Target, a helix-turn-helix protein from Bacillota: MVLFAQRLKEIRVSQKITQKAVAEFLNIKETSYQHYEYGKREPNYETLFKLCHYFNVSADYLLGLSDDPIIHRKEDTHEQ

Starting binder, a nanobody: EVQLVESGGGLVQAGGSLRLSCVASGIIPVDAQLAWYRQPPGNERDWVATIQLESTLYADSVKGRFTVSRDNAKNTLYLQMNSLEPEDTATYYCWDNNLRIWGQGTLVTVSS

Structure prediction before any mutation:
């Protein structure tokens, strides 16, 4: 299930960042940003990339493909 | 090189509490992204909680019961686990996402 709106809001709130601050980072109106969190607007790939970078979370987490928000590298799976 | 060492695991009854520690052998930057993971017996390693600066995030299964924190002066990451359930039984690992290193793990067993 695609969880973008839900997880975007959860991450922003957990980092104590305002909707206005994220909208300013994306260079869009605050109301346009709010539509992402309300599920009324879907990001293009560039917006998704910017959000992952801004919040330091994985795209898989934001999309709902993984419950792990950490951005991992290929080599991280060889921890033994 | 920096090593992470977990401690504080053990046997506890359901409803009980434990506090896990993860001590780094070197200085961890104040803004490092640190996390707890757990691996239940016979299962894959699951993410539990993350802390970076004042930001904390928790897996749904532990929200309201677990609290992640850090003490920068002691280079230590903590996981306070309350209201423990048998399904919390696992080996708990700390992860430093800046150094990309795991600790060795500490076993938590929750009996019913």

The site combined target helix residues, including Glu10, Ile11, Ser14, Gln15 and Tyr61, with loop residues Asn56 and Asp67 through Arg73. Numbering is sequential along each chain, without an antibody scheme. All structures and outcomes here were computed, and none was checked by experiment. Every mutation was in the binder, and each design was made from the running best and compared with it.

The first design, with isoleucine in place of Thr50 in CDR2, ranked higher and became the running best. Threonine had rested against target Ile70, while isoleucine reached Pro69 too, probably suiting this nonpolar patch better. Binder Tyr37 also gained contact with Ile70, although Gln33 lost it.

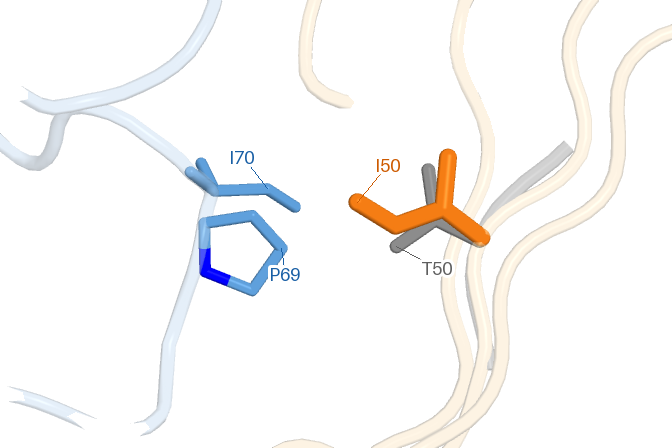
Isoleucine in place of Thr50 beside target Pro69 and Ile70, with the old side chain gray, the new one orange and the target blue. The close-ups each come from a single predicted structure, whose polar contacts are dashed; the description keeps to bonds found in a majority of the models.

Threonine in place of Ser55 in CDR2, with glycine in place of Asn97 in CDR3, ranked far lower. Serine had hydrogen-bonded to the target's Ser14 backbone and touched Gln15, while asparagine only grazed the target. The variant could not be placed reliably, leaving the cause open.

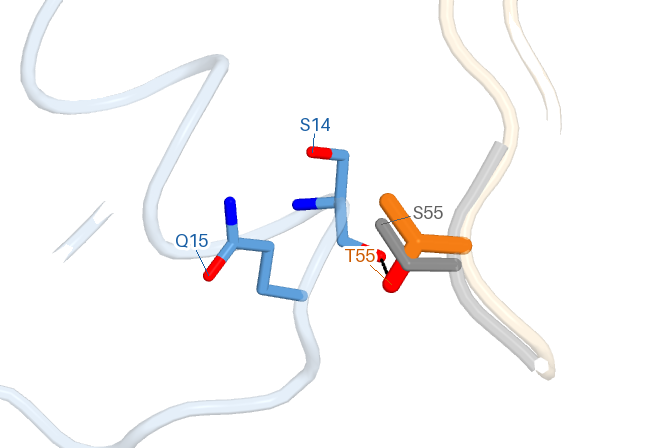
Threonine in place of Ser55, with target Ser14 and Gln15.

With isoleucine in place of Glu54 and phenylalanine in place of Leu57, both in CDR2, predicted binding was reduced. Ile54 leaned on target Lys16, and the ring added Ile11 and Tyr61 to leucine's partners, Glu10 and Pro69. However, binder Lys63 lost its salt bridge to Glu10, which may have offset the extra packing.

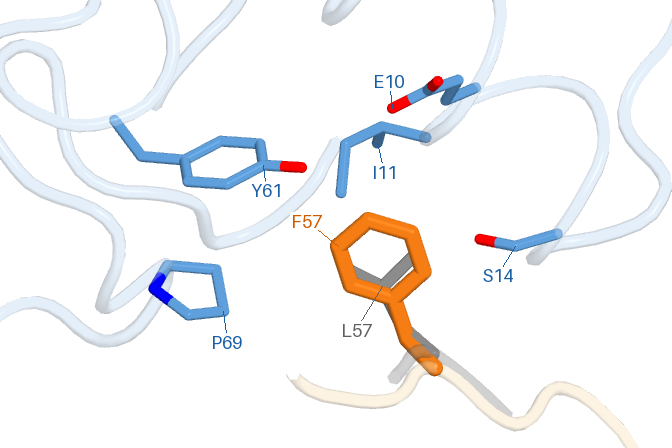
Phenylalanine in place of Leu57, with target Glu10, Ile11, Ser14, Tyr61 and Pro69.

Threonine in place of Ile50, plus glycine in place of Glu54, came out behind in the prediction. Threonine only brushed target Pro69 and Ile70, and glycine gave up a marginal contact with Lys16. The thinner nonpolar packing seemed the likelier cause.

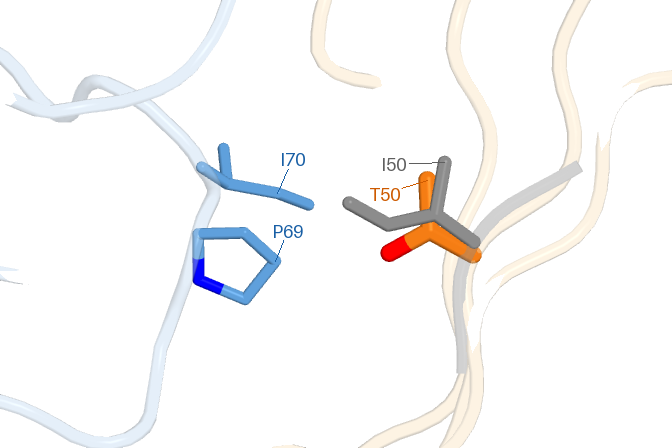
Threonine in place of Ile50, with target Pro69 and Ile70.

The modelled interaction got much weaker with tyrosine in place of Leu57 and isoleucine in place of Arg100 in CDR3. Besides replacing leucine's packing, this removed arginine's salt bridge to target Asp76 and its hydrogen bond to the Ile71 backbone. No dependable binding arrangement emerged to show which mattered more.

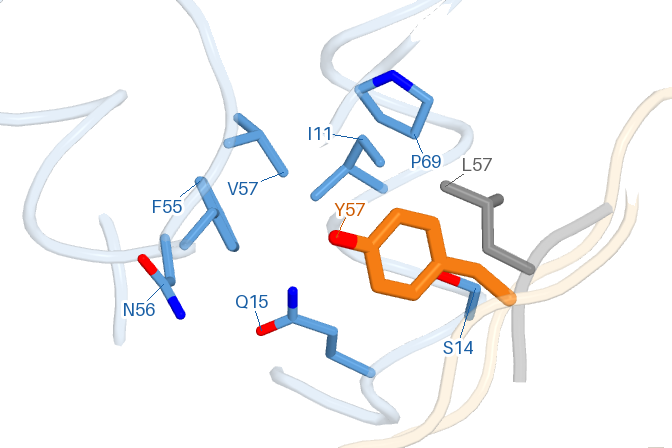
Tyrosine in place of Leu57, with target Ile11, Ser14, Gln15, Phe55, Asn56, Val57 and Pro69.

Another design put threonine in place of Ile50, now with glycine in place of Leu53 in CDR2, and ranked worse. Neither residue at 53 held a lasting target contact, while threonine again skimmed target Pro69 and Ile70. A new salt bridge from binder Glu54 to target Lys16 apparently did not compensate.

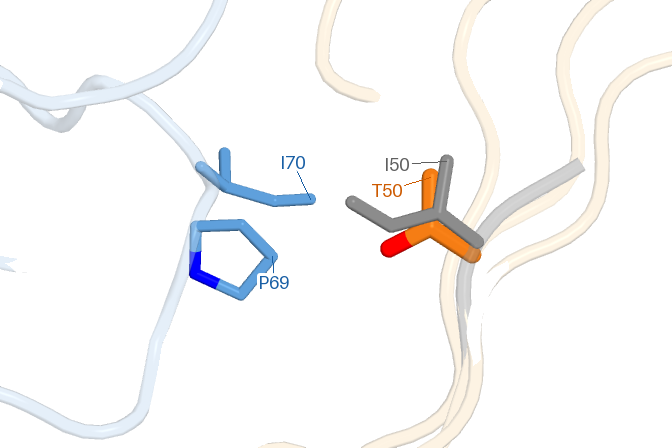
Threonine in place of Ile50, beside target Pro69 and Ile70.

Arginine in place of Ser55 and aspartate in place of Asn97 reduced predicted binding. Arginine traded the hydrogen bond to target Ser14 for bonds to Gln15 and the Tyr54 backbone, and aspartate stayed peripheral. Meanwhile, binder Leu57 and Lys63 both lost hold of target Glu10, possibly outweighing the new bonds.

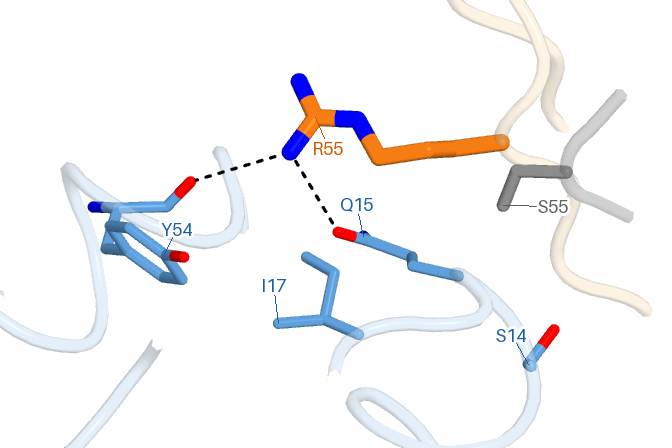
Arginine in place of Ser55, with target Ser14, Gln15, Ile17 and Tyr54.

Pairing arginine in place of Asn97 with serine in place of Arg100 ranked much worse. Serine was too short and lacked the charge to reproduce the bridge to target Asp76, and a bulky residue at 97 might have crowded the target loop. The predicted geometry was too uncertain to confirm either idea.

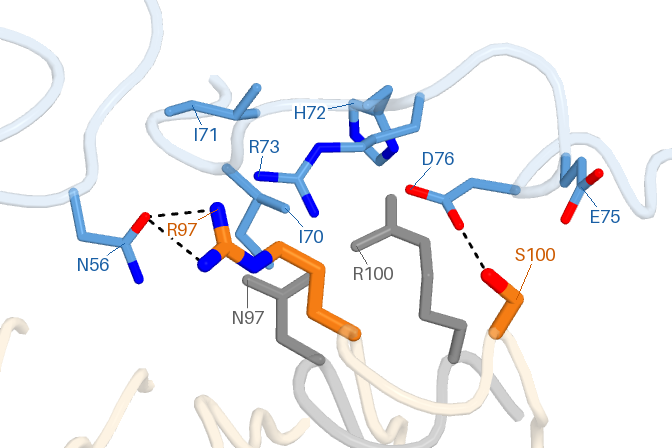
Arginine in place of Asn97 and serine in place of Arg100, with target Asn56, Ile70, Ile71, His72, Arg73, Glu75 and Asp76.

With arginine in place of both Glu54 and Tyr58 in CDR2, the design ranked lower. The original residues had only grazed target Lys16 and Glu10, respectively, and the variant had no trustworthy placement, so the contacts did not explain the drop.

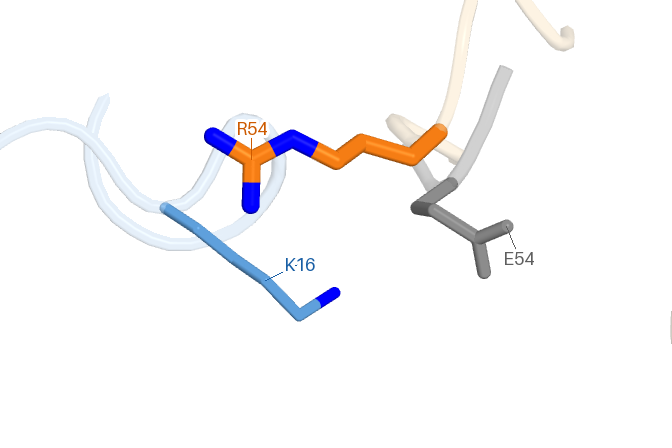
Arginine in place of Glu54, with target Lys16.

Valine in place of Thr56 in CDR2, alongside isoleucine in place of Leu57, came out far behind in the prediction. Threonine had scarcely met target Ser14, whereas leucine lay against Glu10 and Pro69. Isoleucine branches closer to the backbone and may have fitted poorly, but the complex was too uncertain to tell.

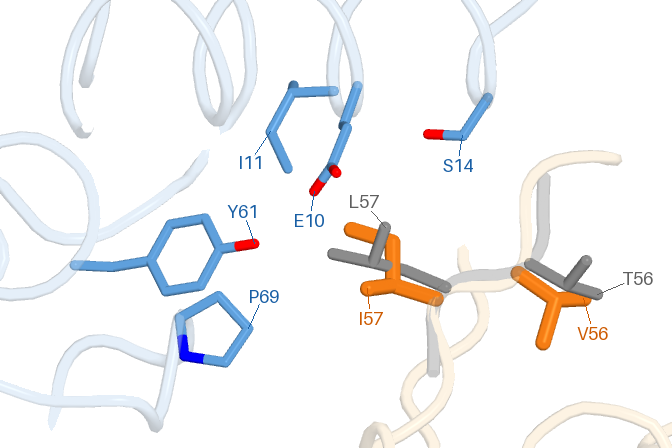
Valine in place of Thr56 and isoleucine in place of Leu57, with target Glu10, Ile11, Ser14, Tyr61 and Pro69.

Predicted binding fell sharply with phenylalanine in place of Glu54 and alanine in place of Trp95 in CDR3. Glutamate had been marginal, but tryptophan had covered target His72 and Asp76. Losing that broad ring was a plausible cause, although it was not isolated and the variant's position was unresolved.

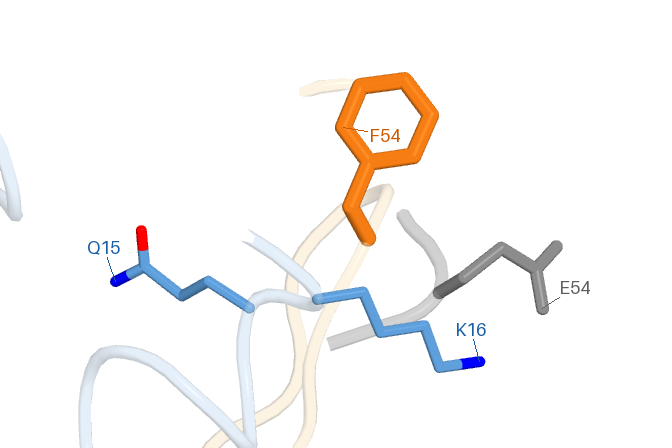
Phenylalanine in place of Glu54, laid onto the earlier design's pose, with target Gln15 and Lys16.

Threonine in place of Leu57, on its own, ranked far worse. No reliable complex was predicted, but this time the loss belonged to a single mutation. A shorter, more polar side chain probably could not replace leucine against target Glu10 and Pro69.

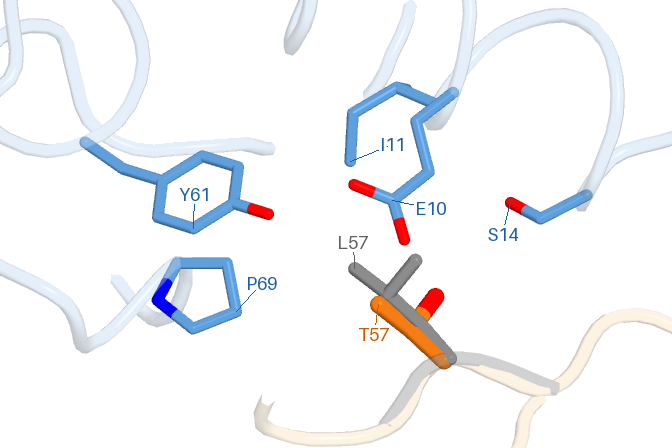
Threonine in place of Leu57, laid onto the earlier design's pose, with target Glu10, Ile11, Ser14, Tyr61 and Pro69.

Glutamate in place of Arg100, also alone, weakened the modelled interaction. It removed a positive charge near target Arg73, but gave up the Asp76 salt bridge and the Ile71 backbone bond. Glutamate only brushed Arg73 and Lys74, apparently gaining too little in return.

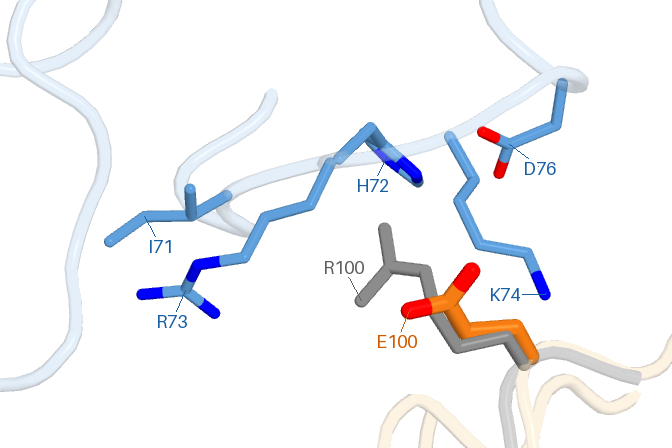
Glutamate in place of Arg100, with target Ile71, His72, Arg73, Lys74 and Asp76.

Serine in place of Pro29 in CDR1, with leucine in place of Ile50, ranked better, and both were carried forward. Position 29 made no stable target contact either way. Leucine kept the packing against target Pro69 and Ile70, and binder Asn97 settled against Ile70. A better fit there was plausible, though the two mutations were not separated.

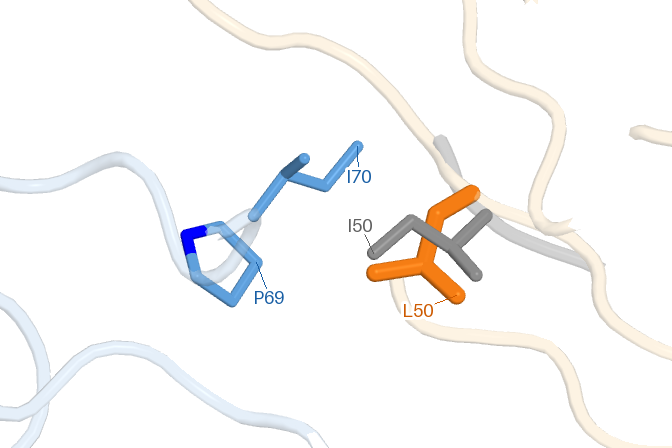
Leucine in place of Ile50, with target Pro69 and Ile70.

Alanine in place of Leu57 and tyrosine in place of Asn97 greatly reduced predicted binding. Alanine removed most of the side chain that had met target Glu10 and Pro69, while tyrosine added bulk beside Ile70. Either could have hurt, and the variant's placement was unreliable.

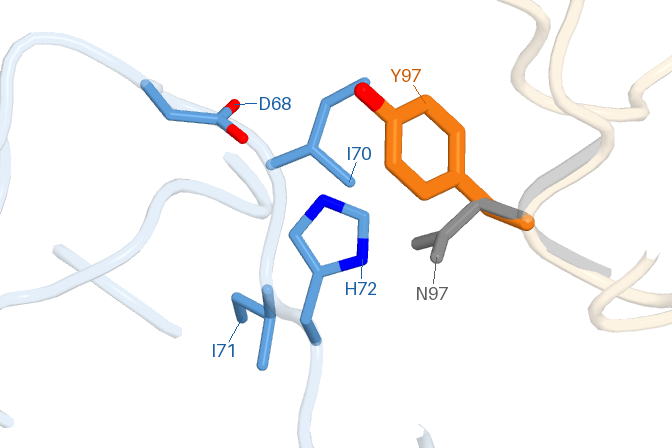
Tyrosine in place of Asn97, laid onto the earlier design's pose, with target Asp68, Ile70, Ile71 and His72.

With only threonine in place of Leu50, the modelled interaction got much weaker. Firm contact with target Pro69 and Ile70 dwindled to a light touch, supporting the inference that this patch favored a larger hydrophobic partner.

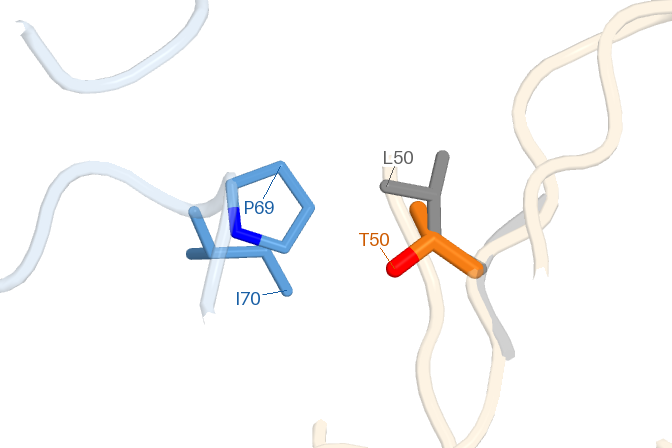
Threonine in place of Leu50, with target Pro69 and Ile70.

Alanine in place of Ser55, with glutamate in place of Arg100, came out ahead in the prediction and became the running best. Alanine lost the hydrogen bond to target Ser14 but stayed against Gln15. In this background Arg100 had no lasting target contact to surrender, and glutamate formed a salt bridge with Arg73, which may explain the contrast with its earlier result. Binder Gln52 also bonded to target Asn56, and binder Leu57 reached Ile11. Neither mutation could take sole credit.

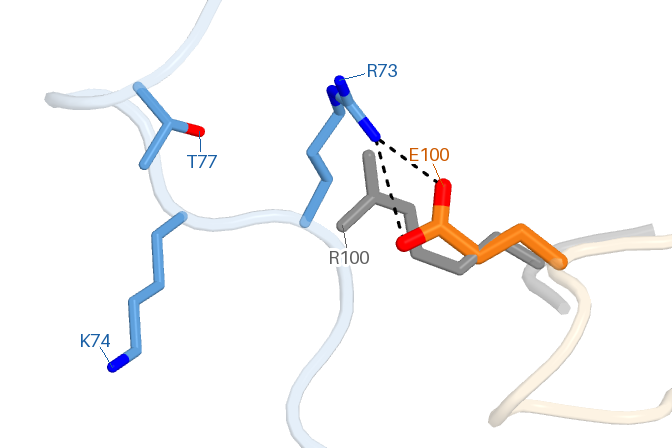
Glutamate in place of Arg100, with target Arg73, Lys74 and Thr77.

That design was the overall best, carrying Ser29, Leu50, Ala55 and Glu100. It ranked far higher than the start, with moderate confidence in its predicted interface.

Final binder: EVQLVESGGGLVQAGGSLRLSCVASGIISVDAQLAWYRQPPGNERDWVALIQLEATLYADSVKGRFTVSRDNAKNTLYLQMNSLEPEDTATYYCWDNNLEIWGQGTLVTVSS

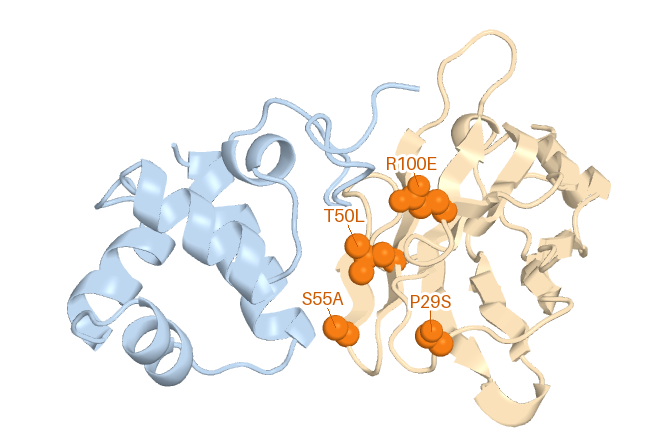
The final complex, with the target pale blue, the binder pale orange and side chains that differ from the start as orange spheres.

For this target, the predictions favored nonpolar coverage of Pro69 and Ile70, with leucine or isoleucine at binder position 50. They also favored leucine at 57, against target Glu10, Ile11, Tyr61 and Pro69. Every design replacing it ranked lower, though only threonine was tried alone. Binder Tyr37 and Trp47 met target Asp68 and its neighbors, and Lys63 paired with Glu10, but these were never varied.

With less direct evidence, the predictions favored a small residue at 55, asparagine at 97 and tryptophan at 95 against target His72. The preferred charge at 100 depended on context, with arginine pairing with target Asp76 in one background and glutamate with Arg73 in another. They argued against threonine at 50 or 57, and against adding contacts at the expense of those with target Glu10.